# A Minibinder Against a Bacterial DUF3240 Protein

A tryptophan, its broad indole ring offered from a β-strand, marked our site on a bacterial DUF3240 domain-containing protein. Every structure and outcome here came from prediction, and none from experiment.

The target: MNTEMNAPHDEQGAEWIRLNLVFPPALEDAVTGTLMTDITLPGFTLLHAEGHSSDFTHASIREQVRGRIDRRVLWVVIERERVDSLLAALRQRIASNDVRWWMEPVMAMGRLV

The starting 69-residue minibinder: SEEEEEEIERAIAELRERIAELKRRAAESGDSEDPESLPAVSMLTPSGYLVVVDSDGDAFYYKLLPDSS

Structure prediction before any mutation:
Amino acid sequence: MNTEMNAPHDEQGAEWIRLNLVFPPALEDAVTGTLMTDITLPGFTLLHAEGHSSDFTHASIREQVRGRIDRRVLWVVIERERVDSLLAALRQRIASNDVRWWMEPVMAMGRLV
Amino acid sequence: SEEEEEEIERAIAELRERIAELKRRAAESGDSEDPESLPAVSMLTPSGYLVVVDSDGDAFYYKLLPDSS
């Protein structure tokens, strides 16, 4: 049985994506605070990470001296139609260009039980 | 390590191919996407690196850390 990658097979047309955000630790409270004001969000995952190579352009002086670039990675699964409003809300609180983002389609989702 | 570097390089190469394919499909469909909505793709390597390639073909990677302390 073949399932086309580009064809939605959801039950009633909702498109879901995983939004990825990467940012320095100093922005963690602003990012998470913005996300928590939206009561319909399904939640998020926050991870600690070290950035490599091209992130040095946005590294603090302390990070440049240490040779380590501390980053936070946040994943949130939301409906595609809500992404623009979420990014706009983040931009209201964060004027920095230190936040990278991208989104990826969610092929299917659900609760086990 | 050298094994981890090889994993990352293979991931970058694969992701660059996926970005090129996404751009090709977008051009063929005639959909003019908002420039601010540029495609990017990522994957997680077996050694715990999140590797990202953006629409310009630039690659970044982040070593995901286990629980702190």

## The sheet around the target's Trp102

At the start, the binder's Ala40, Ser42, Leu50 and Val52 gathered around the target's Trp102, while its third strand paired with the target's backbone at His48, Glu50 and His52.

The first variant, R25E with L50Q, brought a large predicted loss, and no reliable pose emerged. The binder's Arg25 had no lasting contact, whereas Leu50 had rested on Trp102. A polar amide probably suited that ring poorly, though the edits were not separated.

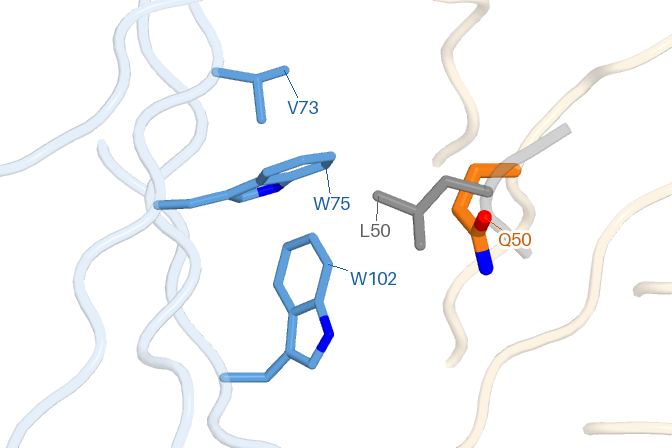
L50Q beside target Val73, Trp75 and Trp102, with the old side chain gray, the new one orange and target residues blue. In every panel, a dashed line is a polar contact in that particular model; the text counts only contacts that most of the models share.

Y49R with Y61D gave a predicted loss. The binder's Asp61 kept the backbone hydrogen bond to the target's His52 but lacked the tyrosine's packing, and Arg49 found no steady partner. Its Leu50 also came off Trp102.

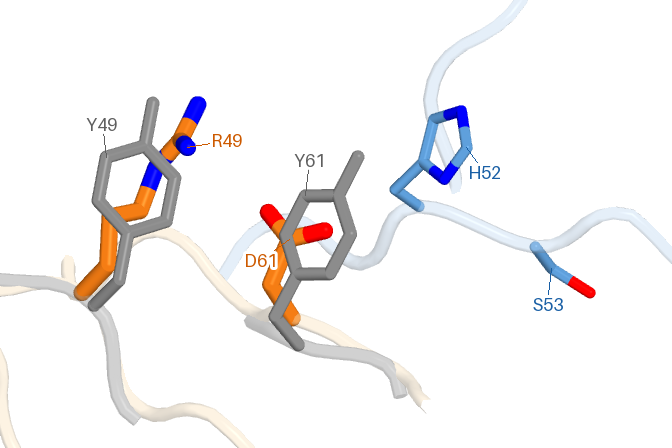
Y61D and Y49R near target His52 and Ser53.

Together, P39M, L50W and F60Y left the prediction about level. The new Trp50 reached the target's Asn20, Val73 and Trp75 as well as Trp102, Tyr60 hydrogen-bonded to Arg100, and Met39 grazed Met103. The binder's Ser42 and Tyr62 each lost some packing, perhaps offsetting this. The starting design remained the running best.

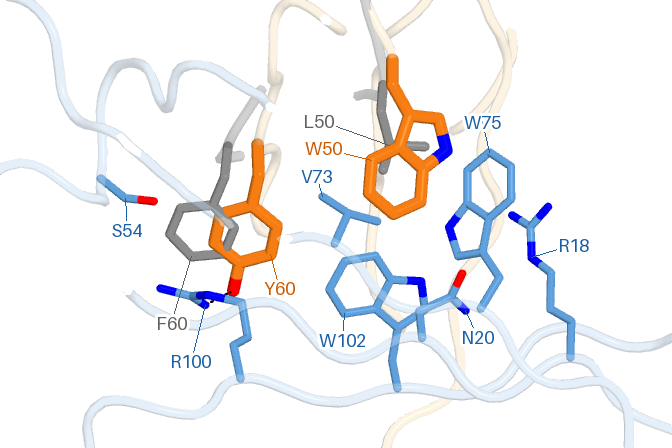
L50W and F60Y among target Asn20, Val73, Trp75, Arg100 and Trp102.

L38K with L50W produced a predicted gain and became the running best. Unlike the leucine before it, Lys38 in the binder's second helix lay against the target's Trp101 and made a backbone hydrogen bond with Met103. Trp50 spread over the target's Asn20, Val22, Val73, Trp75 and Trp102. An indole plausibly covered this broad patch better than leucine, but L50W had also appeared in the level variant, so it could not take sole credit.

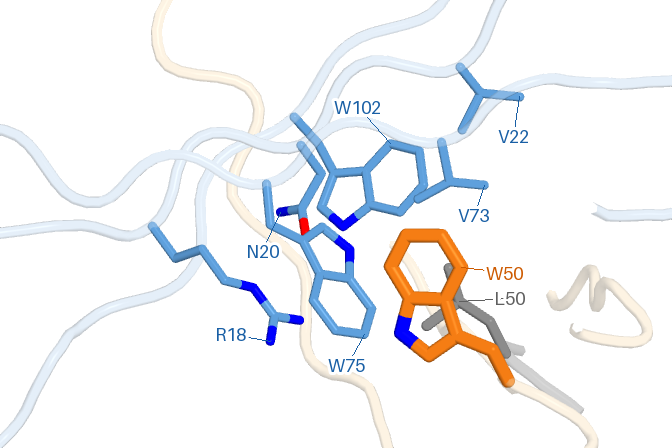
L50W against target Asn20, Val22, Val73, Trp75 and Trp102.

## The loop and the neighboring strands

P39M alone added another predicted gain and was carried forward. Proline in this binder loop had only brushed the target's Met103, while methionine settled against both Met103 and Pro105. Its longer, flexible side chain probably reached nonpolar surface that proline could not.

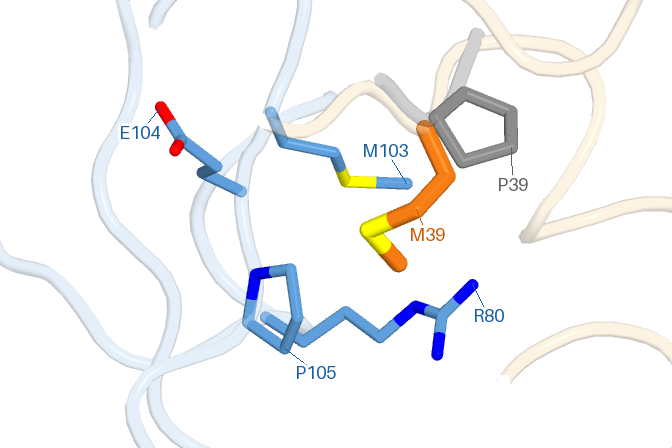
P39M near target Met103 and Pro105.

A large predicted loss followed Y61L with Y62H. The binder's His62 still touched the target's Val22 and Gly51, but the tyrosine's hydrogen bonds to Asp55 and Arg100 were gone, perhaps beyond the shorter ring's reach. Leu61 traded packing on the target's His52 for a backbone bond.

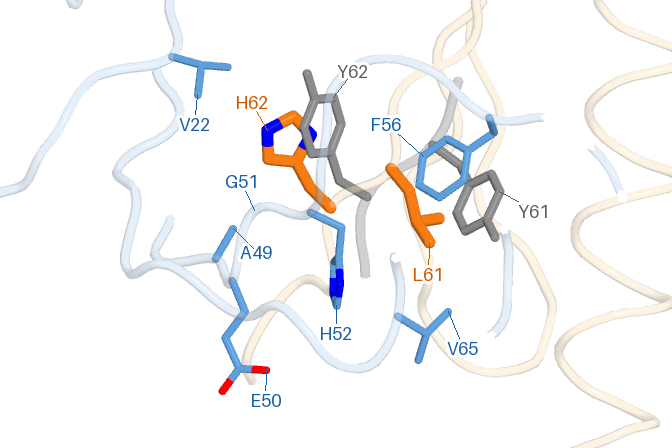
Y62H and Y61L beside target Val22, Gly51 and His52.

M39F with S42I also caused a large predicted loss, leaving the binder's placement uncertain. Its Ser42 had hydrogen-bonded to the target's Arg18 and Glu104, and isoleucine had no hydroxyl to offer those charged neighbors. The rigid ring at binder position 39 may have contributed too.

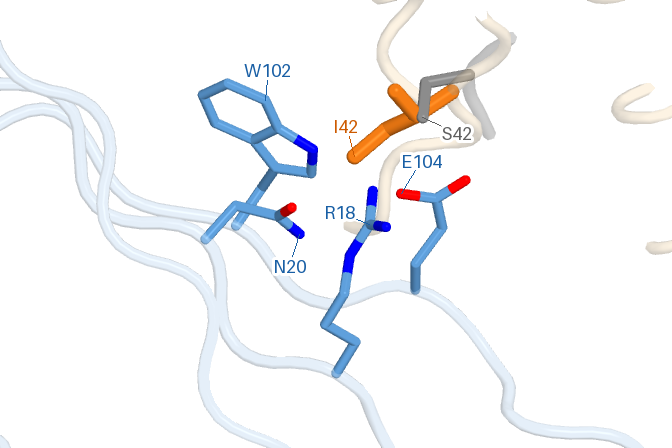
S42I, overlaid on the earlier pose, near target Arg18 and Glu104.

## The helices and the third strand

E5R made no appreciable difference to the prediction. Neither side chain at this position in the binder's first helix held a target contact, and the edit was not kept.

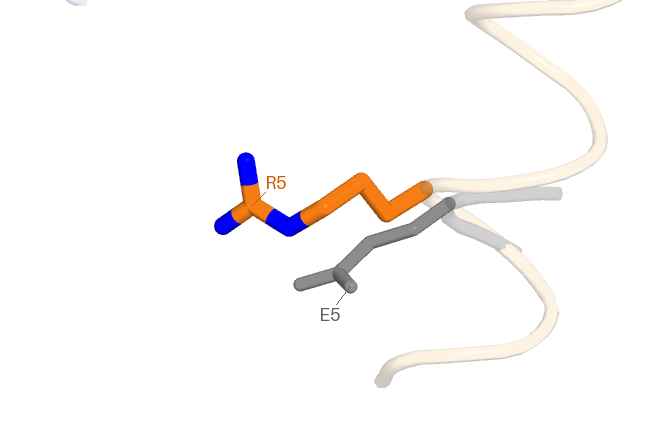
E5R, with no target residue close enough to draw.

P35A, G48N and Y61I yielded a predicted gain, and all three entered the running best. The binder's Tyr61 had leaned on the target's His52. Its replacement met the target's own Ile61 and Gln64, in a helix, with a backbone hydrogen bond to Gln64. The binder's first helix joined in, placing Ile8 and Glu9 against target Ile61, and Glu5 against Arg62.

A branched aliphatic side chain may have helped this hydrophobic cluster close, though Y61I was never tested alone. Binder Ala35 touched the target's Arg80 more lightly than proline had, and Asn48, like the glycine, made no stable contact.

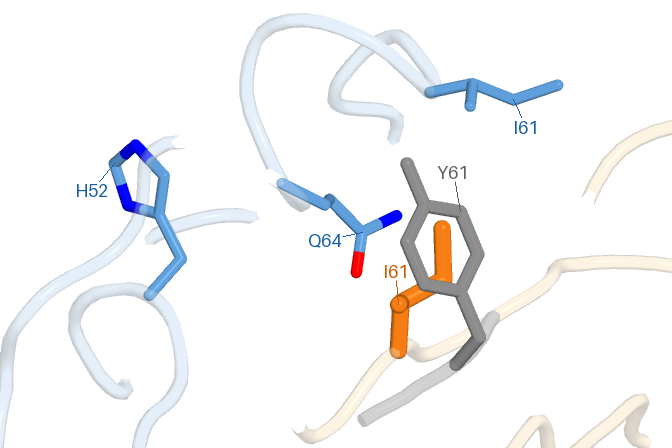
Y61I with target His52, Ile61 and Gln64.

## The aromatic face of the binder's sheet

With A40Y and F60R came a predicted loss. The binder's Phe60 had lain against the target's Arg100 and Trp102; arginine instead put a positive charge beside Arg100, probably a repulsive pairing. Tyr40 still touched Trp102, but binder positions 38 and 40 both lost their backbone bonds to Met103, suggesting crowding.

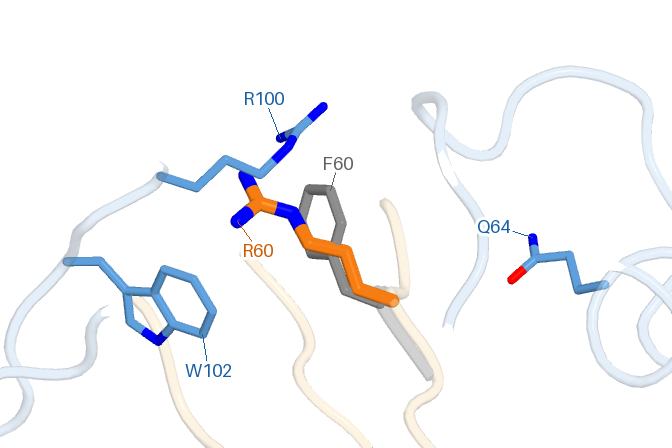
F60R near target Gln64, Arg100 and Trp102.

The variant carrying I8V, W50Y and L64F suffered a large predicted loss. Binder Tyr50 made hydrogen bonds to the target's Arg18, Asn20 and Trp75, and Phe64 reached beyond Leu47 to Ala49, Val73 and Trp75. Yet the pose shifted, and the binder's first helix, including the shortened Val8, let go of the target's helix. The new local contacts apparently could not pay for that separation.

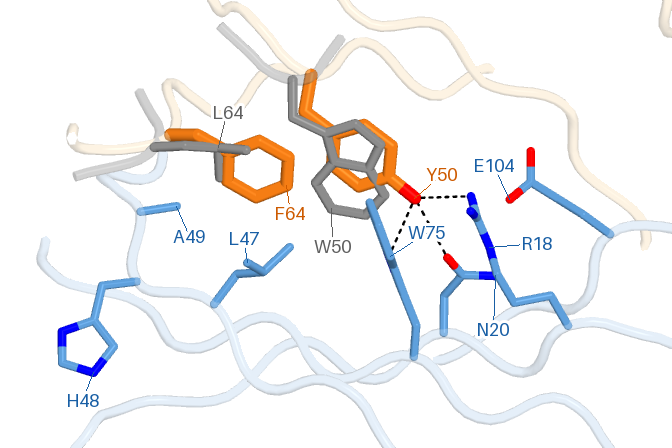
W50Y and L64F among target Arg18, Asn20, Leu47, Ala49 and Trp75.

For K38F, Y49V and F60H, the predicted loss was again large, with no dependable pose. The original residues had all touched the target: Lys38 at Trp101 and Met103, Tyr49 at Val65, and Phe60 at Arg100 and Trp102. No single edit could be blamed.

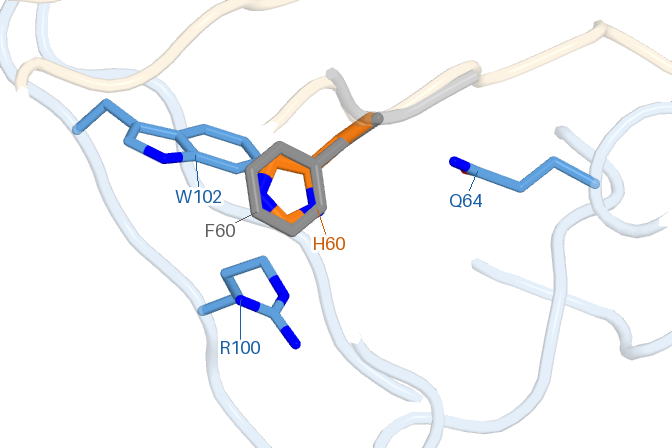
F60H, overlaid on the earlier pose, beside target Arg100 and Trp102.

S29A with F60Y was essentially neutral in the prediction and was left behind. Binder position 29 stayed out of contact, and Tyr60 sat on the target's Arg100 and Trp102 as phenylalanine had. Either six-membered ring seemed to serve.

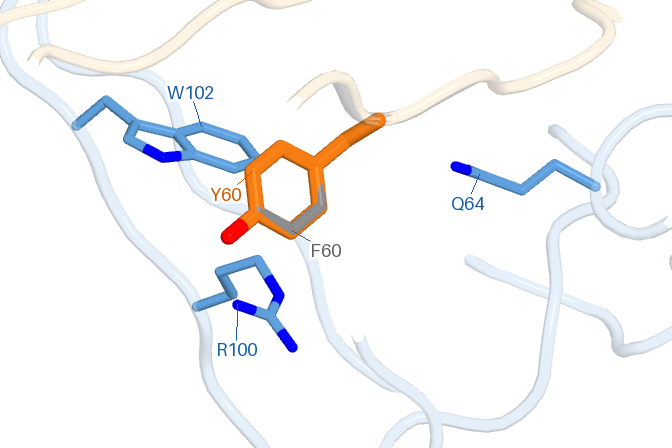
F60Y beside target Gln64, Arg100 and Trp102.

## The surface from the target's Val22 to Val65

K38E, Y49M and Y62L led to a large predicted loss. The binder's Glu38 and Met49 kept their predecessors' contacts. Leu62 held on to the target's Val22 but exchanged Gly51 and Trp102 for Ala49 and Arg71, and the two chains' Ile61 residues parted. A flat ring may have fitted over the glycine better than a branched chain.

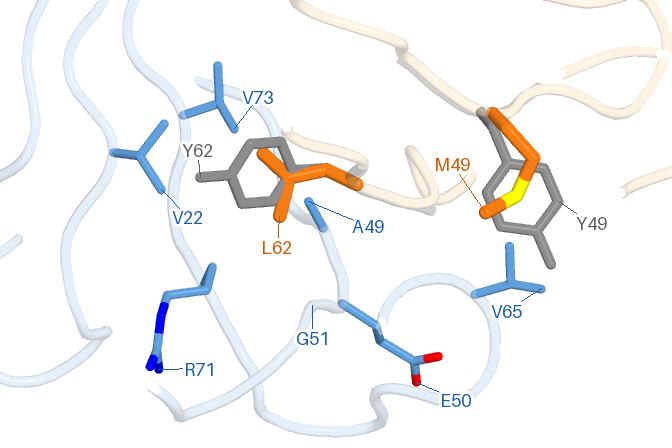
Y62L and Y49M near target Val22, Gly51, Val65 and Arg71.

Pairing Y49F with D54I meant a large predicted loss and no trustworthy pose. The binder's Tyr49 had rested on the target's Val65, while Asp54 had only skimmed Trp102. Both edits removed polar groups, but these modest contacts did not explain the size of the loss.

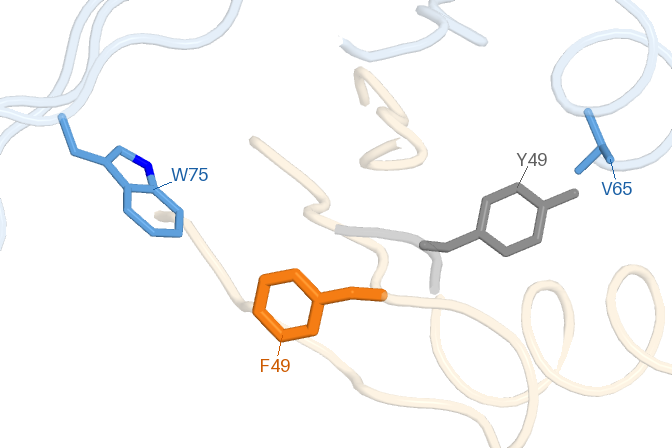
Y49F, overlaid on the earlier pose, with target Val65 and Trp75.

Another large predicted loss came from I8Y, Y49K and A59L. Each position gave up a hold on the target's helix: Tyr8 on Ile61, Lys49 on Val65, and Leu59 its backbone bond to Gln64. Added bulk and charge probably disturbed a close fit.

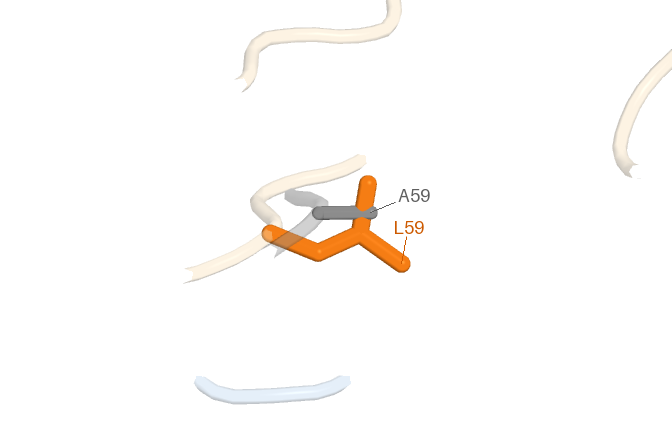
A59L, with no target residue near enough to show.

K38V with Y62L ended in a large predicted loss, and the complex could not be modelled with confidence. The binder's Lys38 had lain along the target's Trp101, and Tyr62 across Val22, Gly51 and Trp102. Suspicion again fell on removing the tyrosine, although valine, which fits helices poorly, may also have mattered.

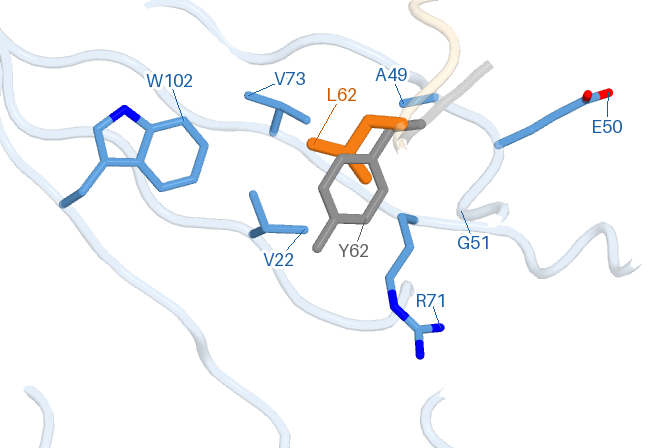
Y62L, overlaid on the earlier pose, near target Val22, Gly51 and Trp102.

Combining I12E, M39K and Y62H gave a large predicted loss. Binder Lys39 swapped packing on the target's Pro105 for a salt bridge with Glu15, and His62 touched Arg71 instead of Trp102. Glu12 brought charge where isoleucine had met the target's Ile61, which may explain why the binder's first helix lost its grip.

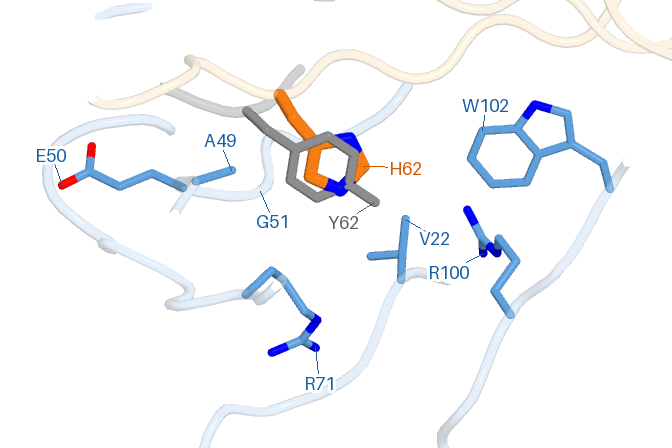
Y62H among target Val22, Gly51, Arg71 and Trp102.

Y62V with L64D registered a large predicted loss, without a credible pose. Valine removed the binder's ring over the target's Val22 and Gly51, and aspartate replaced the leucine that had met Leu47. Both plausibly weakened the nonpolar packing beside the paired strands.

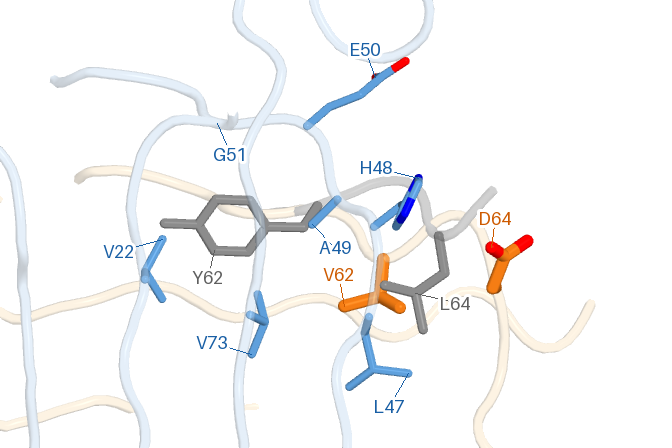
Y62V and L64D, overlaid on the earlier pose, with target Val22, Leu47 and Gly51.

## The whole interface

The overall best design carried P35A, L38K, P39M, G48N, L50W and Y61I. It showed a large predicted gain over the start, with a confidently modelled interface.

Its sequence: SEEEEEEIERAIAELRERIAELKRRAAESGDSEDAESKMAVSMLTPSNYWVVVDSDGDAFIYKLLPDSS

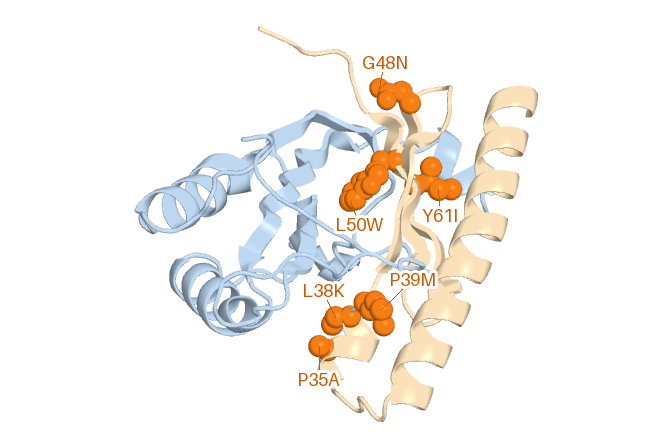
The final complex, with the target pale blue, the binder pale orange and side chains changed from the start as orange spheres.

So what did this target want? The predictions favored an aromatic binder face around its Trp102: tryptophan at binder position 50, phenylalanine or tyrosine at 60, and tyrosine at 62, supported by a small Ala40 and by Val52. They favored methionine at 39 against the target's Pro105, and Ser42's hydroxyl beside Arg18 and Glu104. Backbone bonds tied binder positions 38 and 40 to the target's Met103, and 63 and 65 to Glu50 and His48, with Leu64 covering Leu47. Against the target's helix, the preferred residues were the binder's Ile8, Ile12, Tyr49 and Ile61.

The predictions disfavored variants that put charge on nonpolar patches, set arginine beside the target's Arg100, replaced the binder's Tyr62, or enlarged its positions 40 and 59. Those warnings all came from combined edits, so each remained an inference.